The starting design is an 85-residue helical minibinder set against a histidine phosphatase family protein from Agrobacterium. All structures and binding outcomes here are computed, and none is measured.

Target sequence: MTTRNLLMLLLASISGTGAIGAAEQVRKDDHVIVFIRHGEKPANGLGQLSCRGLNRSLALPAVLTRLFGKPDRIIAPDPSRQKEDDGKSYAYVRPLATIEPTAIANGLPVETSIGYEDVKELVTALDPTEHPDRVTLVAWEHKKLVKVARALMETEGGDPDDIPKSSGDDFDSLYVLDFPGNGEKPQFKHITQGLSALPDTCP

Starting design: MKFEKELERLEELLKAMQATVESGHIPDLEKFEEALNEFKELTEKLAKDPDFKKLAKELSIEQVRLKRRFLVIRKEQEAEERRRQ

Structure prediction before any mutation:
């Protein structure tokens, strides 16, 4: 059998995977990854939240529980890794601060071993085939979370172009990746927190 | 023919794993996991050759999808076993 003939047989096998099957049990256990941009920052950055950002952080537990139930894992970047804000570098606490009330409300630790720039490490840590978790929450910097989400989509045959760039002014989006338990292609959903009317005053 | 044995083995593994997950029951979970790992290793071997990169990418995607199906089925089979005890 020639190499070309083997290639055609393998490609035919791949193309036929969705045609027949006992898909009911496989379809019932989706793996969901929710990407959440950090909350609003003060004018001088400081690696921190503004008061509006803190109000968002405190409102997130109710929103995320309503939308996704109890999470299994919560991930934020390593706060000891510094990030530049307007020419000065600070400990990057902002994403952790954004998700910490949600972690506390759910009695879960926040995993913080990965720096905000470490896209490949985060993609590996979120691999749906390494963790049987149902719901993972990821609080992150907006440009890097898009890169990570796109890489995860592509790994399982999804279209990375389904995931739009994140605007610098958008703090209300949730980027949701759904990996079906039946092995079908992952799906992307762009939904909102619904927290656009937060006060600027501190809680 | 380059990679003839590897391609034949990949086809054999793929068909067997697909048929098993379609049934919704995996009789030997350890053996299935070994098949997933062998499939991955062979796919990575192909990926090193530029002429086989596109095929290796498609096979890698299928391996990842099969692994997710395996984890779901294993979880259900382990839960059912606990209910019988």
């Amino acid at each position: 059998m020639t190499t070309r003939n083997l290639l055609m047989l393998l490609l035919a096998s791949i193309s036929g995977t969705g045609a027949i099957g006992a898909a009911e049990q496989v379809r019932k256990d989706d793996h969901v990854i929710v990407f959440i941009r950090h909350g609003e920052k003060p004018a001088n950055g400081l690696g921190q939240l503004s008061c509006r950002g803190l109000n968002r952080s405190l409102a997130l537990p109710a929103v995320l529980t309503r939308l996704f139930g109890k999470p299994d894992r919560i991930i934020a970047p390593d706060p000891s890794r510094q990030k530049e804000d307007d020419g000065k570098s600070y400990a990057y606490v902002r994403p952790l601060a954004t998700i910490e009330p949600t972690a506390i409300a759910n009695g879960l630790p926040v995993e913080t071993s990965i720096g905000y720039e470490d896209v490949k490490e985060l993609v590996t840590a979120l691999d749906p085939t390494e963790h049987p978790d149902r719901v993972t929450l990821v609080a992150w910097e907006h440009k890097k979370l898009v890169k990570v989400a796109r890489a995860l989509m592509e790994t399982e045959g999804g279209d990375p172009d389904d995931i739009p760039k994140s605007s610098g002014d958008d703090f209300d989006s949730l980027y949701v990746l759904d990996f079906p338990g039946n092995g079908e292609k992952p799906q992307f959903k762009h939904i909102t927190q619904g927290l656009s009317a937060l006060p600027d005053t501190c809680p | 023919m380059k990679f003839e044995k590897e391609l034949e083995r990949l086809e054999e593994l793929l068909k067997a794993m697909q048929a098993t997950v379609e049934s919704g029951h995996i009789p030997d979970l350890e053996k299935f996991e070994e098949a997933l790992n062998e499939f991955k290793e062979l796919t990575e071997k192909l990926a090193k050759d530029p002429d086989f990169k596109k095929l290796a990418k498609e096979l890698s995607i299928e391996q990842v999808r099969l692994k997710r199906r395996f984890l779901v089925i294993r979880k259900e089979q382990e839960a059912e076993e606990r209910r019988r005890q």

The binder's first helix lies along the target's largely hydrophobic N-terminal segment, where binder L7, E11 and L14 meet target L6, L9, L10 and I14. Its third helix reaches across to a more polar surface around target T129, E156 and the P180 to G183 loop. There, binder R68 forms a salt bridge with target E156 and hydrogen bonds to the target backbone. Mutations always refer to the binder, and each round is compared with the best design so far.

Round 1. Binder F52 rests on target T3, and binder R69 on target N182 and G183. Imagine a version that differs only by F52M/R69L. How would its predicted affinity compare?

Result: Lower predicted affinity. The variant has no reliable placement on the target, so contacts cannot show which mutation is responsible.

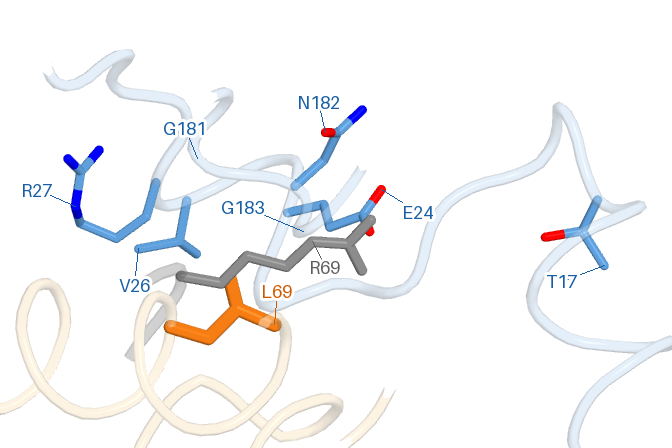
R69L near target G181, N182 and G183, with the old side chain gray, the new one orange and target residues blue. Only one of the repeated predictions is pictured each time, with dashes for its possible hydrogen bonds; a bond that most other predictions lack is treated as absent in the text.

Round 2. Binder L14 lies against target S13 and I14, while binder E62 touches target T17. Is L14P/E62R likely to harm predicted binding?

Result: Yes, it is predicted to be harmful. The binder's position becomes uncertain. Proline lacks the backbone hydrogen that a helix relies on and may disturb the first helix, though E62R could also contribute.

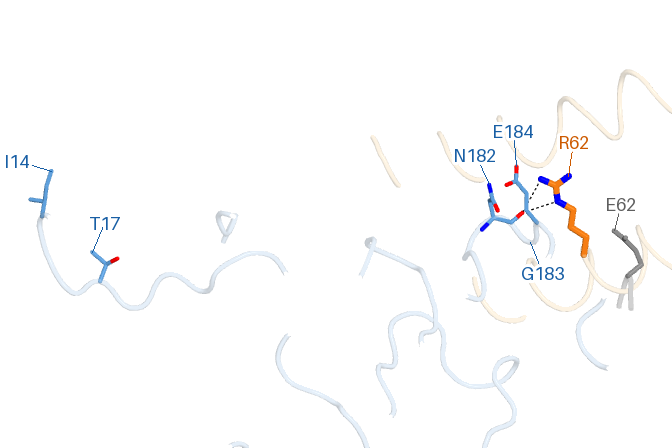
E62R near target I14, T17 and E184.

Round 3. Binder E22 touches target I20, binder F52 target T3, and binder V72 target D29 and G181. Binder R65 lies against target G183 and the similarly charged K185. What's the verdict on E22Q/F52Y/R65Y/V72A?

Result: Unfavourable, with weaker predicted binding. Removing a likely charge repulsion does not carry this combination, and there is no dependable structure to explain why.

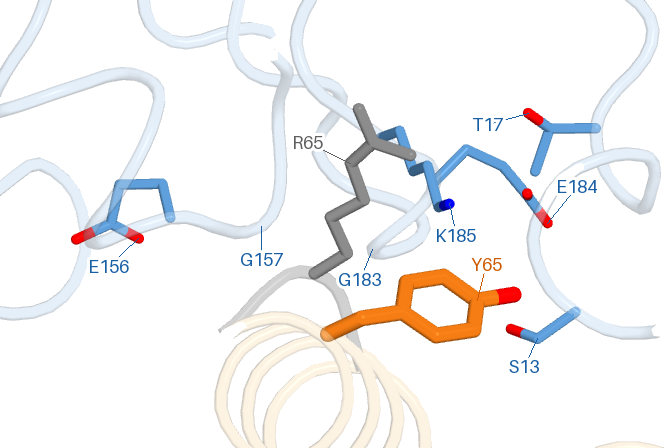
R65Y near target E156, G183 and K185.

Round 4. Binder E4 grazes target M1 and L6, and binder V72 sits against target D29 and G181. Will E4K/V72A let the modelled binder engage more strongly?

Result: No, it is predicted to engage less strongly. Its placement is unresolved, so lost packing from the smaller alanine is only a possible cause.

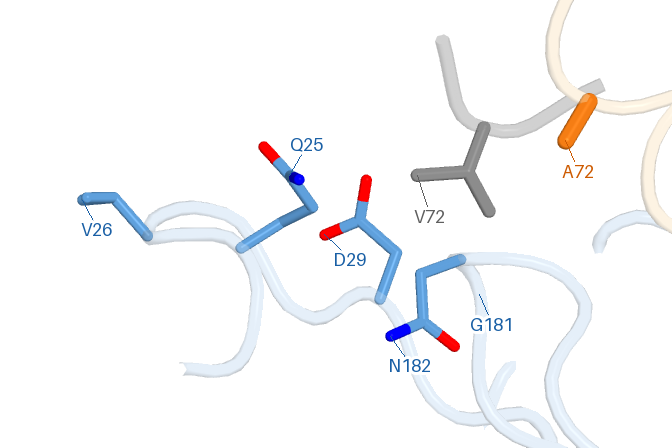
V72A near target D29, G181 and N182.

Round 5. Binder K2 brushes target T3, and binder V64 meets target T129 and E156. If we make K2D/V64T, do we lose predicted affinity?

Result: No, predicted affinity is roughly kept. Binder D2 has no lasting contact, while T64 keeps valine's partners, probably because the two have similar branched shapes. The starting design remains the best so far.

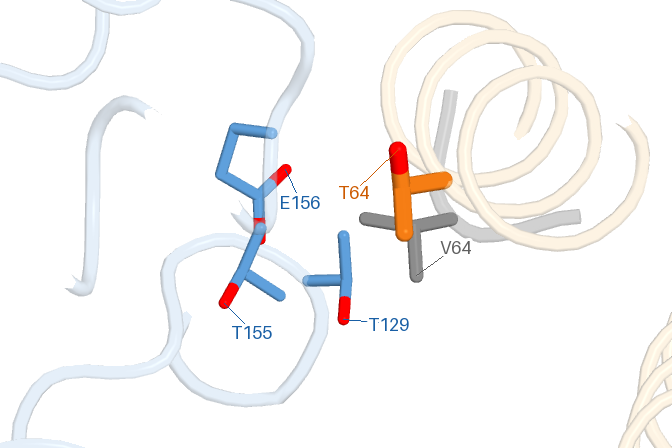
V64T beside target T129, T155 and E156.

Round 6. Binder Q18 hydrogen bonds to the backbone of target S13 and touches target T17, while binder F52 rests on target T3. Going by predicted binding, would I regret ordering Q18R/F52D?

Result: No, predicted binding improves, and both mutations are carried forward. The binder shifts, with R18 hydrogen bonding to target S13 and lying against target I14. Binder D52 forms a salt bridge with target R4. Arginine's reach and the new charge pair could each help.

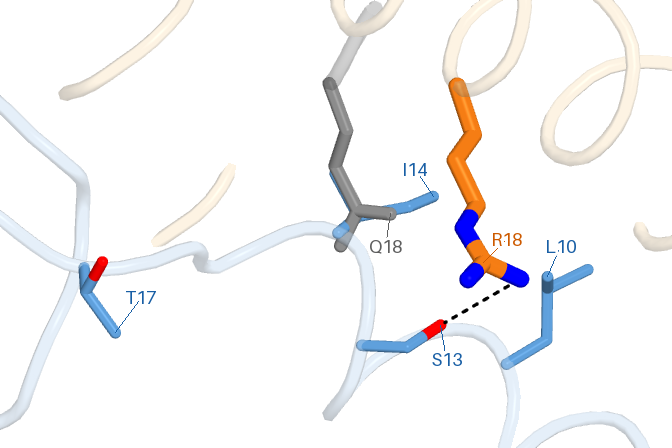
Q18R among target L10, S13, I14 and T17.

Round 7. Binder E62 now only skims target L11 and S15, and binder V72 still meets target D29 and G181. How would predicted affinity compare with E62M/V72P?

Result: Comparable predicted affinity, so neither mutation is kept. In a shifted arrangement, binder M62 settles among target L7, L10, L11 and I14, while binder P72 loses steady contact. A hydrophobic gain may offset a loss at position 72.

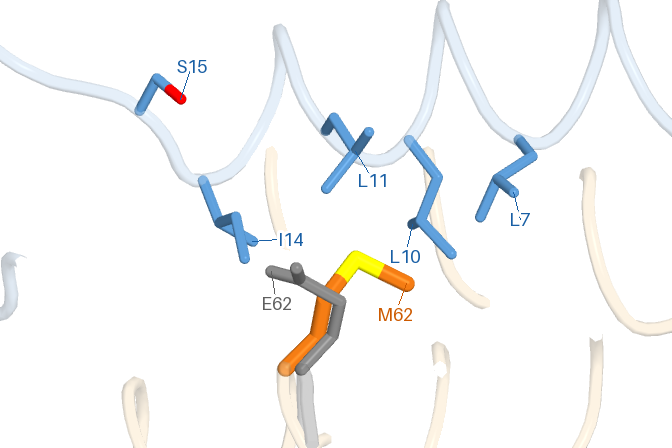
E62M among target L7, L10, L11 and I14.

Round 8. Binder Q63 has no regular partner, binder V64 touches target E156, and binder V72 touches target D29 and G181. Is Q63Y/V64R/V72P likely to harm predicted binding?

Result: No, it is predicted to be beneficial, and all three are carried forward. Binder R64 forms salt bridges with target D127 and E156 and lies against target T129 and T155. Binder Y63 stays unengaged, and P72 only grazes target G181. A positive charge reaching an acidic patch is the likeliest explanation, although V64R is not tested alone.

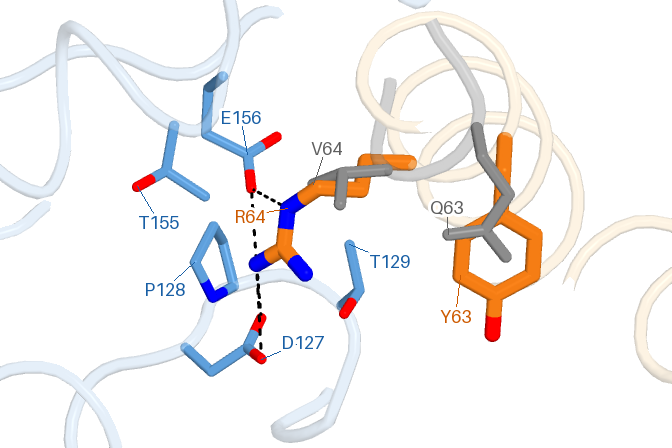
V64R and Q63Y with target D127, T129, T155 and E156.

Round 9. Binder R18 contacts target I14 and the L10 backbone, and binder L55 lies against target R4, L7 and M8. Binder D52 pairs with target R4, and binder R64 with target D127 and E156. What's the verdict on R18F/D52Q/L55N/R64W?

Result: Unfavourable, with far weaker predicted binding. No trustworthy arrangement emerges. Removing the charges behind those salt bridges, a hydrogen bond donor and a hydrophobic leucine plausibly undermines both contact regions at once.

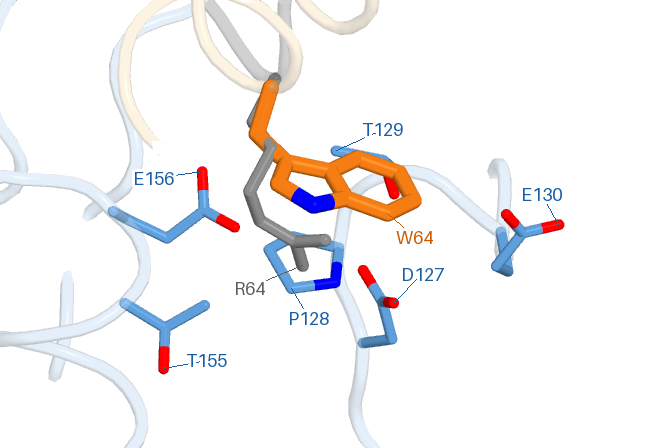
R64W laid onto the earlier design's pose, near target D127, T129 and E156.

Round 10. Binder K2 makes a backbone hydrogen bond with target R4. Binder K67 touches target T129 and forms a salt bridge with target E130. Will K2Q/K67N let the modelled binder engage more strongly?

Result: No, it is predicted to engage less strongly. Binder Q2 loses its contact. Binder N67 stays on target T129 and hydrogen bonds to its backbone, but cannot pair charges with target E130. Either loss could matter.

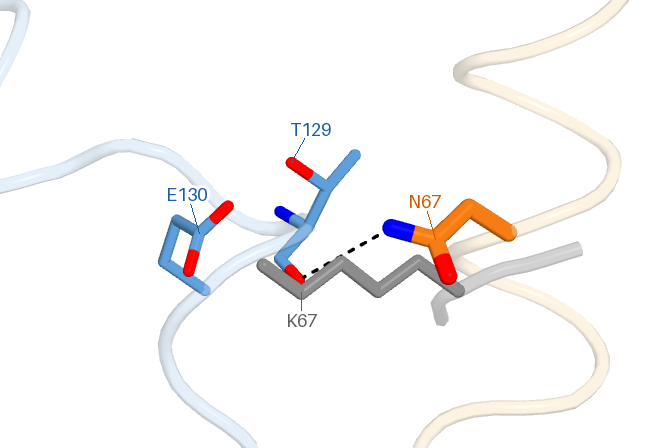
K67N beside target T129 and E130.

Round 11. Binder D52 pairs with target R4, while binder R65 makes only glancing contact with target I14 and G183. If we make D52F/R65Y, do we lose predicted affinity?

Result: No, we gain predicted affinity, and both mutations are kept. Binder F52 rests against target R4. Binder Y65 lies along target G181 to G183, hydrogen bonding to the backbone, and binder R69 gains a salt bridge with target D29. Glycines leave backbone accessible, which may suit tyrosine's flat ring and hydroxyl. R65Y was also in the losing set of round 3, so any benefit may depend on its company.

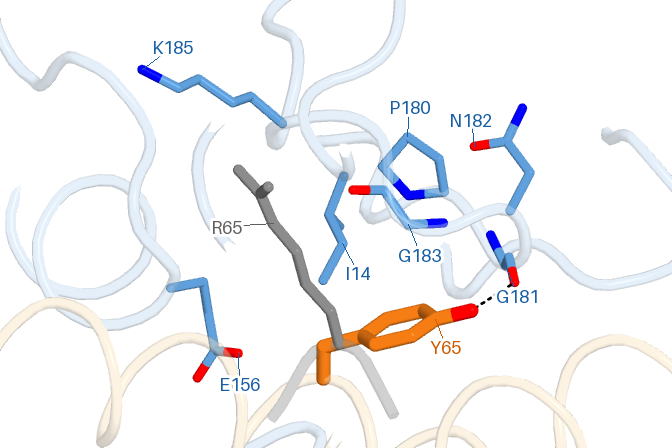
R65Y beside target I14, G181, N182 and G183.

Round 12. Binder E8 touches target T3, and binder K75 target P132. Binder R64 pairs with target D127 and E156, and binder R69 with target D29. Going by predicted binding, would I regret ordering E8D/R64S/R69Y/K75S?

Result: Probably, as predicted binding gets far worse. The binder cannot be placed with confidence. Losing both arginines that face target acids is a likely cause, echoing the removal of R64 in round 9.

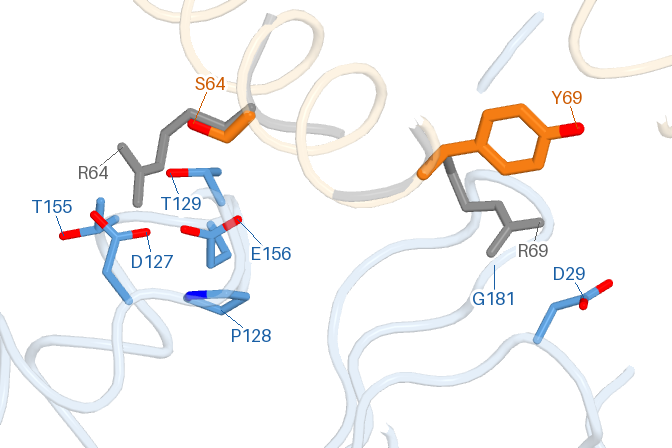
R69Y and R64S laid onto the earlier design's pose, near target D29, D127 and E156.

Round 13. Binder L7 leans on target R4, and binder I61 on target E156 and G157. Imagine changing only L7I/I61R. How would predicted affinity compare?

Result: Far lower predicted affinity. Binder I7 loses steady contact, and binder R61 touches only target G157, forming no salt bridge with target E156. Lost packing may contribute, but these modest changes do not fully explain so large a drop.

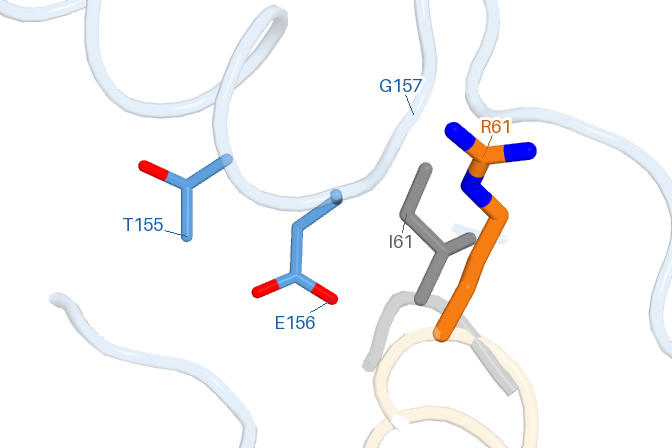
I61R beside target T155, E156 and G157.

Round 14. Binder L14 sits against target L10 and I14, and binder E58 brushes target L11. Binder I61 meets target E156 and G157, and binder K67 target T129 and E130. Is L14F/E58D/I61P/K67R likely to harm predicted binding?

Result: Yes, it is predicted to be very harmful. Binder F14 and D58 have no stable contacts, and binder R67 keeps target T129 without the E130 salt bridge. Binder P61 retains isoleucine's partners but may strain the third helix, adding to the lost packing at position 14.

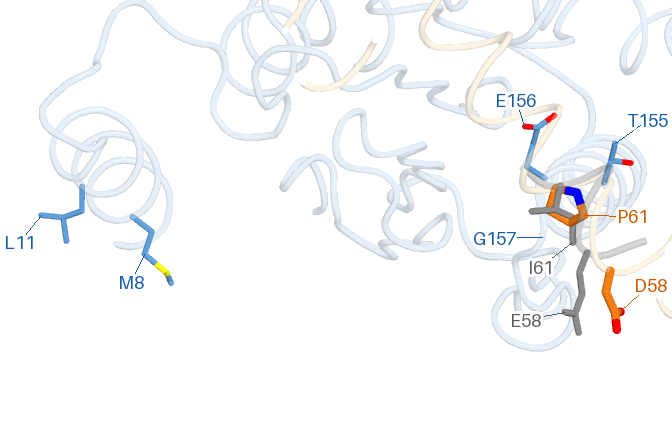
I61P and E58D with target L11, E156 and G157.

Round 15. Binder E58 lightly touches target L11, while binder P72 and K75 both rest on target P132. What's the verdict on E58F/P72D/K75H?

Result: Unfavourable, with far weaker predicted binding. Binder F58 reaches target I14, and binder D72 gains a hydrogen bond to target H31 and a salt bridge with target R134. However, binder H75 disengages and binder K67 loses its salt bridge with target E130. The contacts leave the size of the drop unexplained.

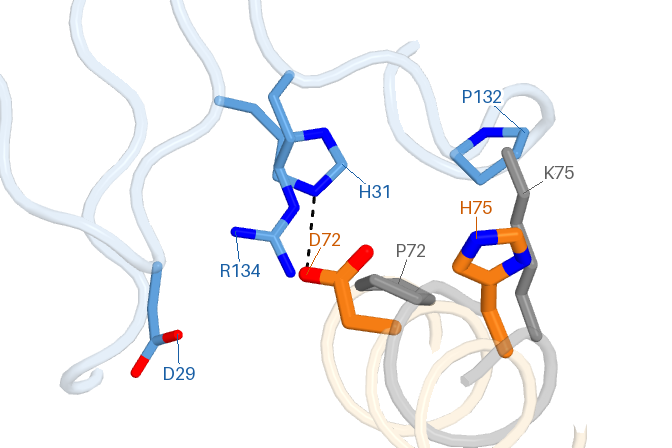
P72D and K75H with target D29, H31, P132 and R134.

Round 16. Binder E8 touches target T3, binder L14 meets target L10 and I14, and binder D51 makes a backbone hydrogen bond with target R4. Binder Y65 lines target G181 to G183. Will E8L/L14Y/D51Q/Y65E let the modelled binder engage more strongly?

Result: No, it is predicted to engage far less strongly. Binder L8 finds target L6, binder Y14 meets target S13 and I14, and binder Q51 loses contact. Binder E65 keeps only target G183, without hydrogen bonds, and binder R69 parts from target D29. A poorer fit to the loop is a plausible cause.

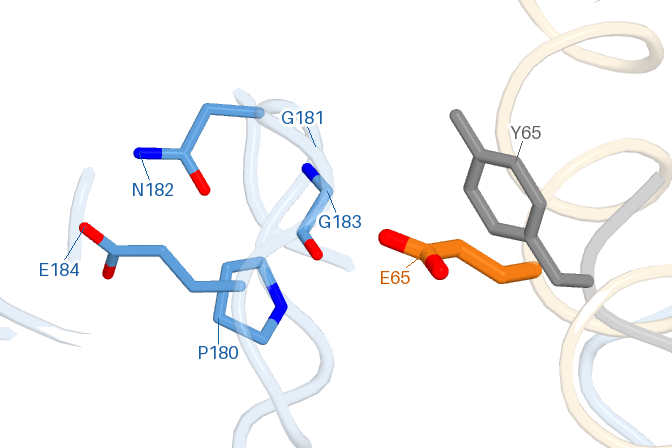
Y65E beside target G181, N182, G183 and E184.

Round 17. Binder E4 and E22 have no regular partners. Binder E62 lies against target L11 and I14, and binder P72 against target P132. If we make E4K/E22Q/E62M/P72S, do we lose predicted affinity?

Result: No, we gain predicted affinity, and all four are kept. The binder shifts, bringing its Q22 onto target I14 and its M62 onto target L10, while its K4 and S72 remain free. Methionine probably suits this hydrophobic surface better than glutamate, and removing proline may ease the helix. That reading fits round 7, where E62M arrived with a proline and brought no net gain.

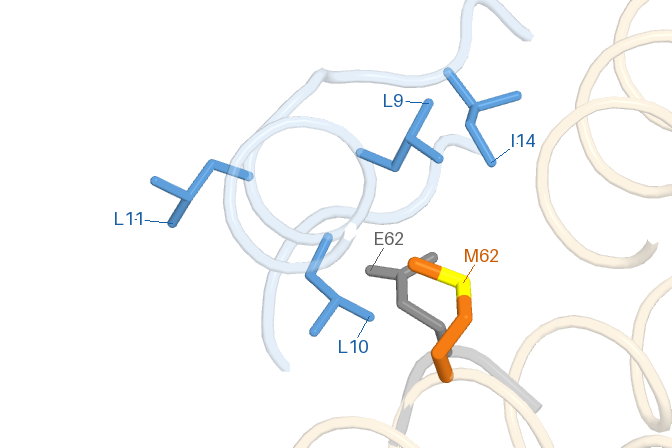
E62M near target L9, L10, L11 and I14.

Round 18. Binder L7 touches target T2 and L6, and binder L10 also meets target L6. Going by predicted binding, would I regret ordering L7Y/L10I?

Result: Not really, as predicted binding is about unchanged, though the pair is not kept. The binder moves, placing its Y7 on target T3 and R4 and its I10 on target L7. Binder E11 loses a hydrogen bond to target N5, suggesting a roughly even trade of contacts.

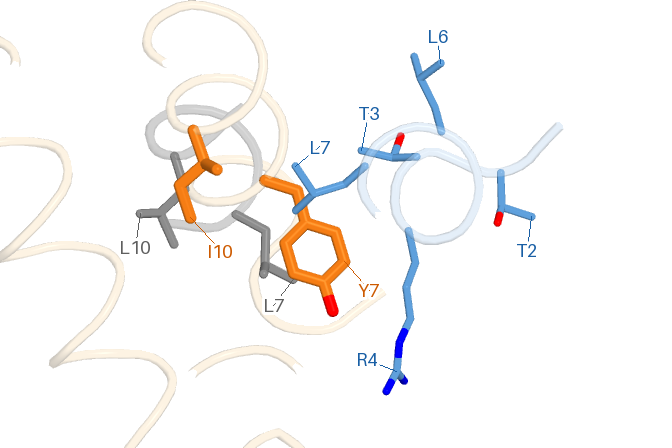
L7Y and L10I with target T3, R4, L6 and L7.

The best design overall comes from round 17 and is predicted to bind far better than the start, with a confidently modelled interface. It carries E4K/Q18R/E22Q/E62M/Q63Y/V64R/R65Y/V72S, with position 52 back to phenylalanine.

Final design: MKFKKELERLEELLKAMRATVQSGHIPDLEKFEEALNEFKELTEKLAKDPDFKKLAKELSIMYRYLKRRFLSIRKEQEAEERRRQ

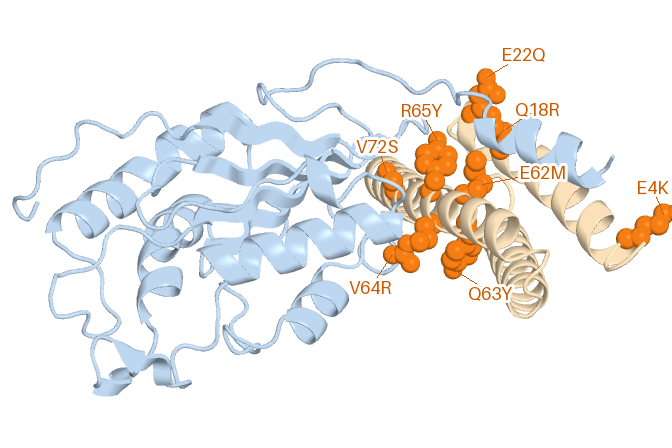
The final complex, with the target pale blue, the binder pale orange and side chains that differ from the start as orange spheres.

On the binder's third helix, the predictions favor long, positive side chains facing the target's acids: R64 for target D127 and E156, R68 for target E156 and the P180 backbone, and R69 for target D29. They also favor a tyrosine at binder position 65 along the target's G181 to G183 loop, with binder I61 and K67 retained. Against the target's N-terminal segment, they favor hydrophobic side chains such as binder L14 and M62, plus a long hydrogen bond donor at binder position 18.

The predictions argue against removing binder R64 or R69, making position 65 acidic, or placing proline at helical positions 14 and 61. Putting a charge near an opposite one is not enough, as the sets containing I61R and P72D show. Because every round combines mutations, these preferences remain inferences about individual positions.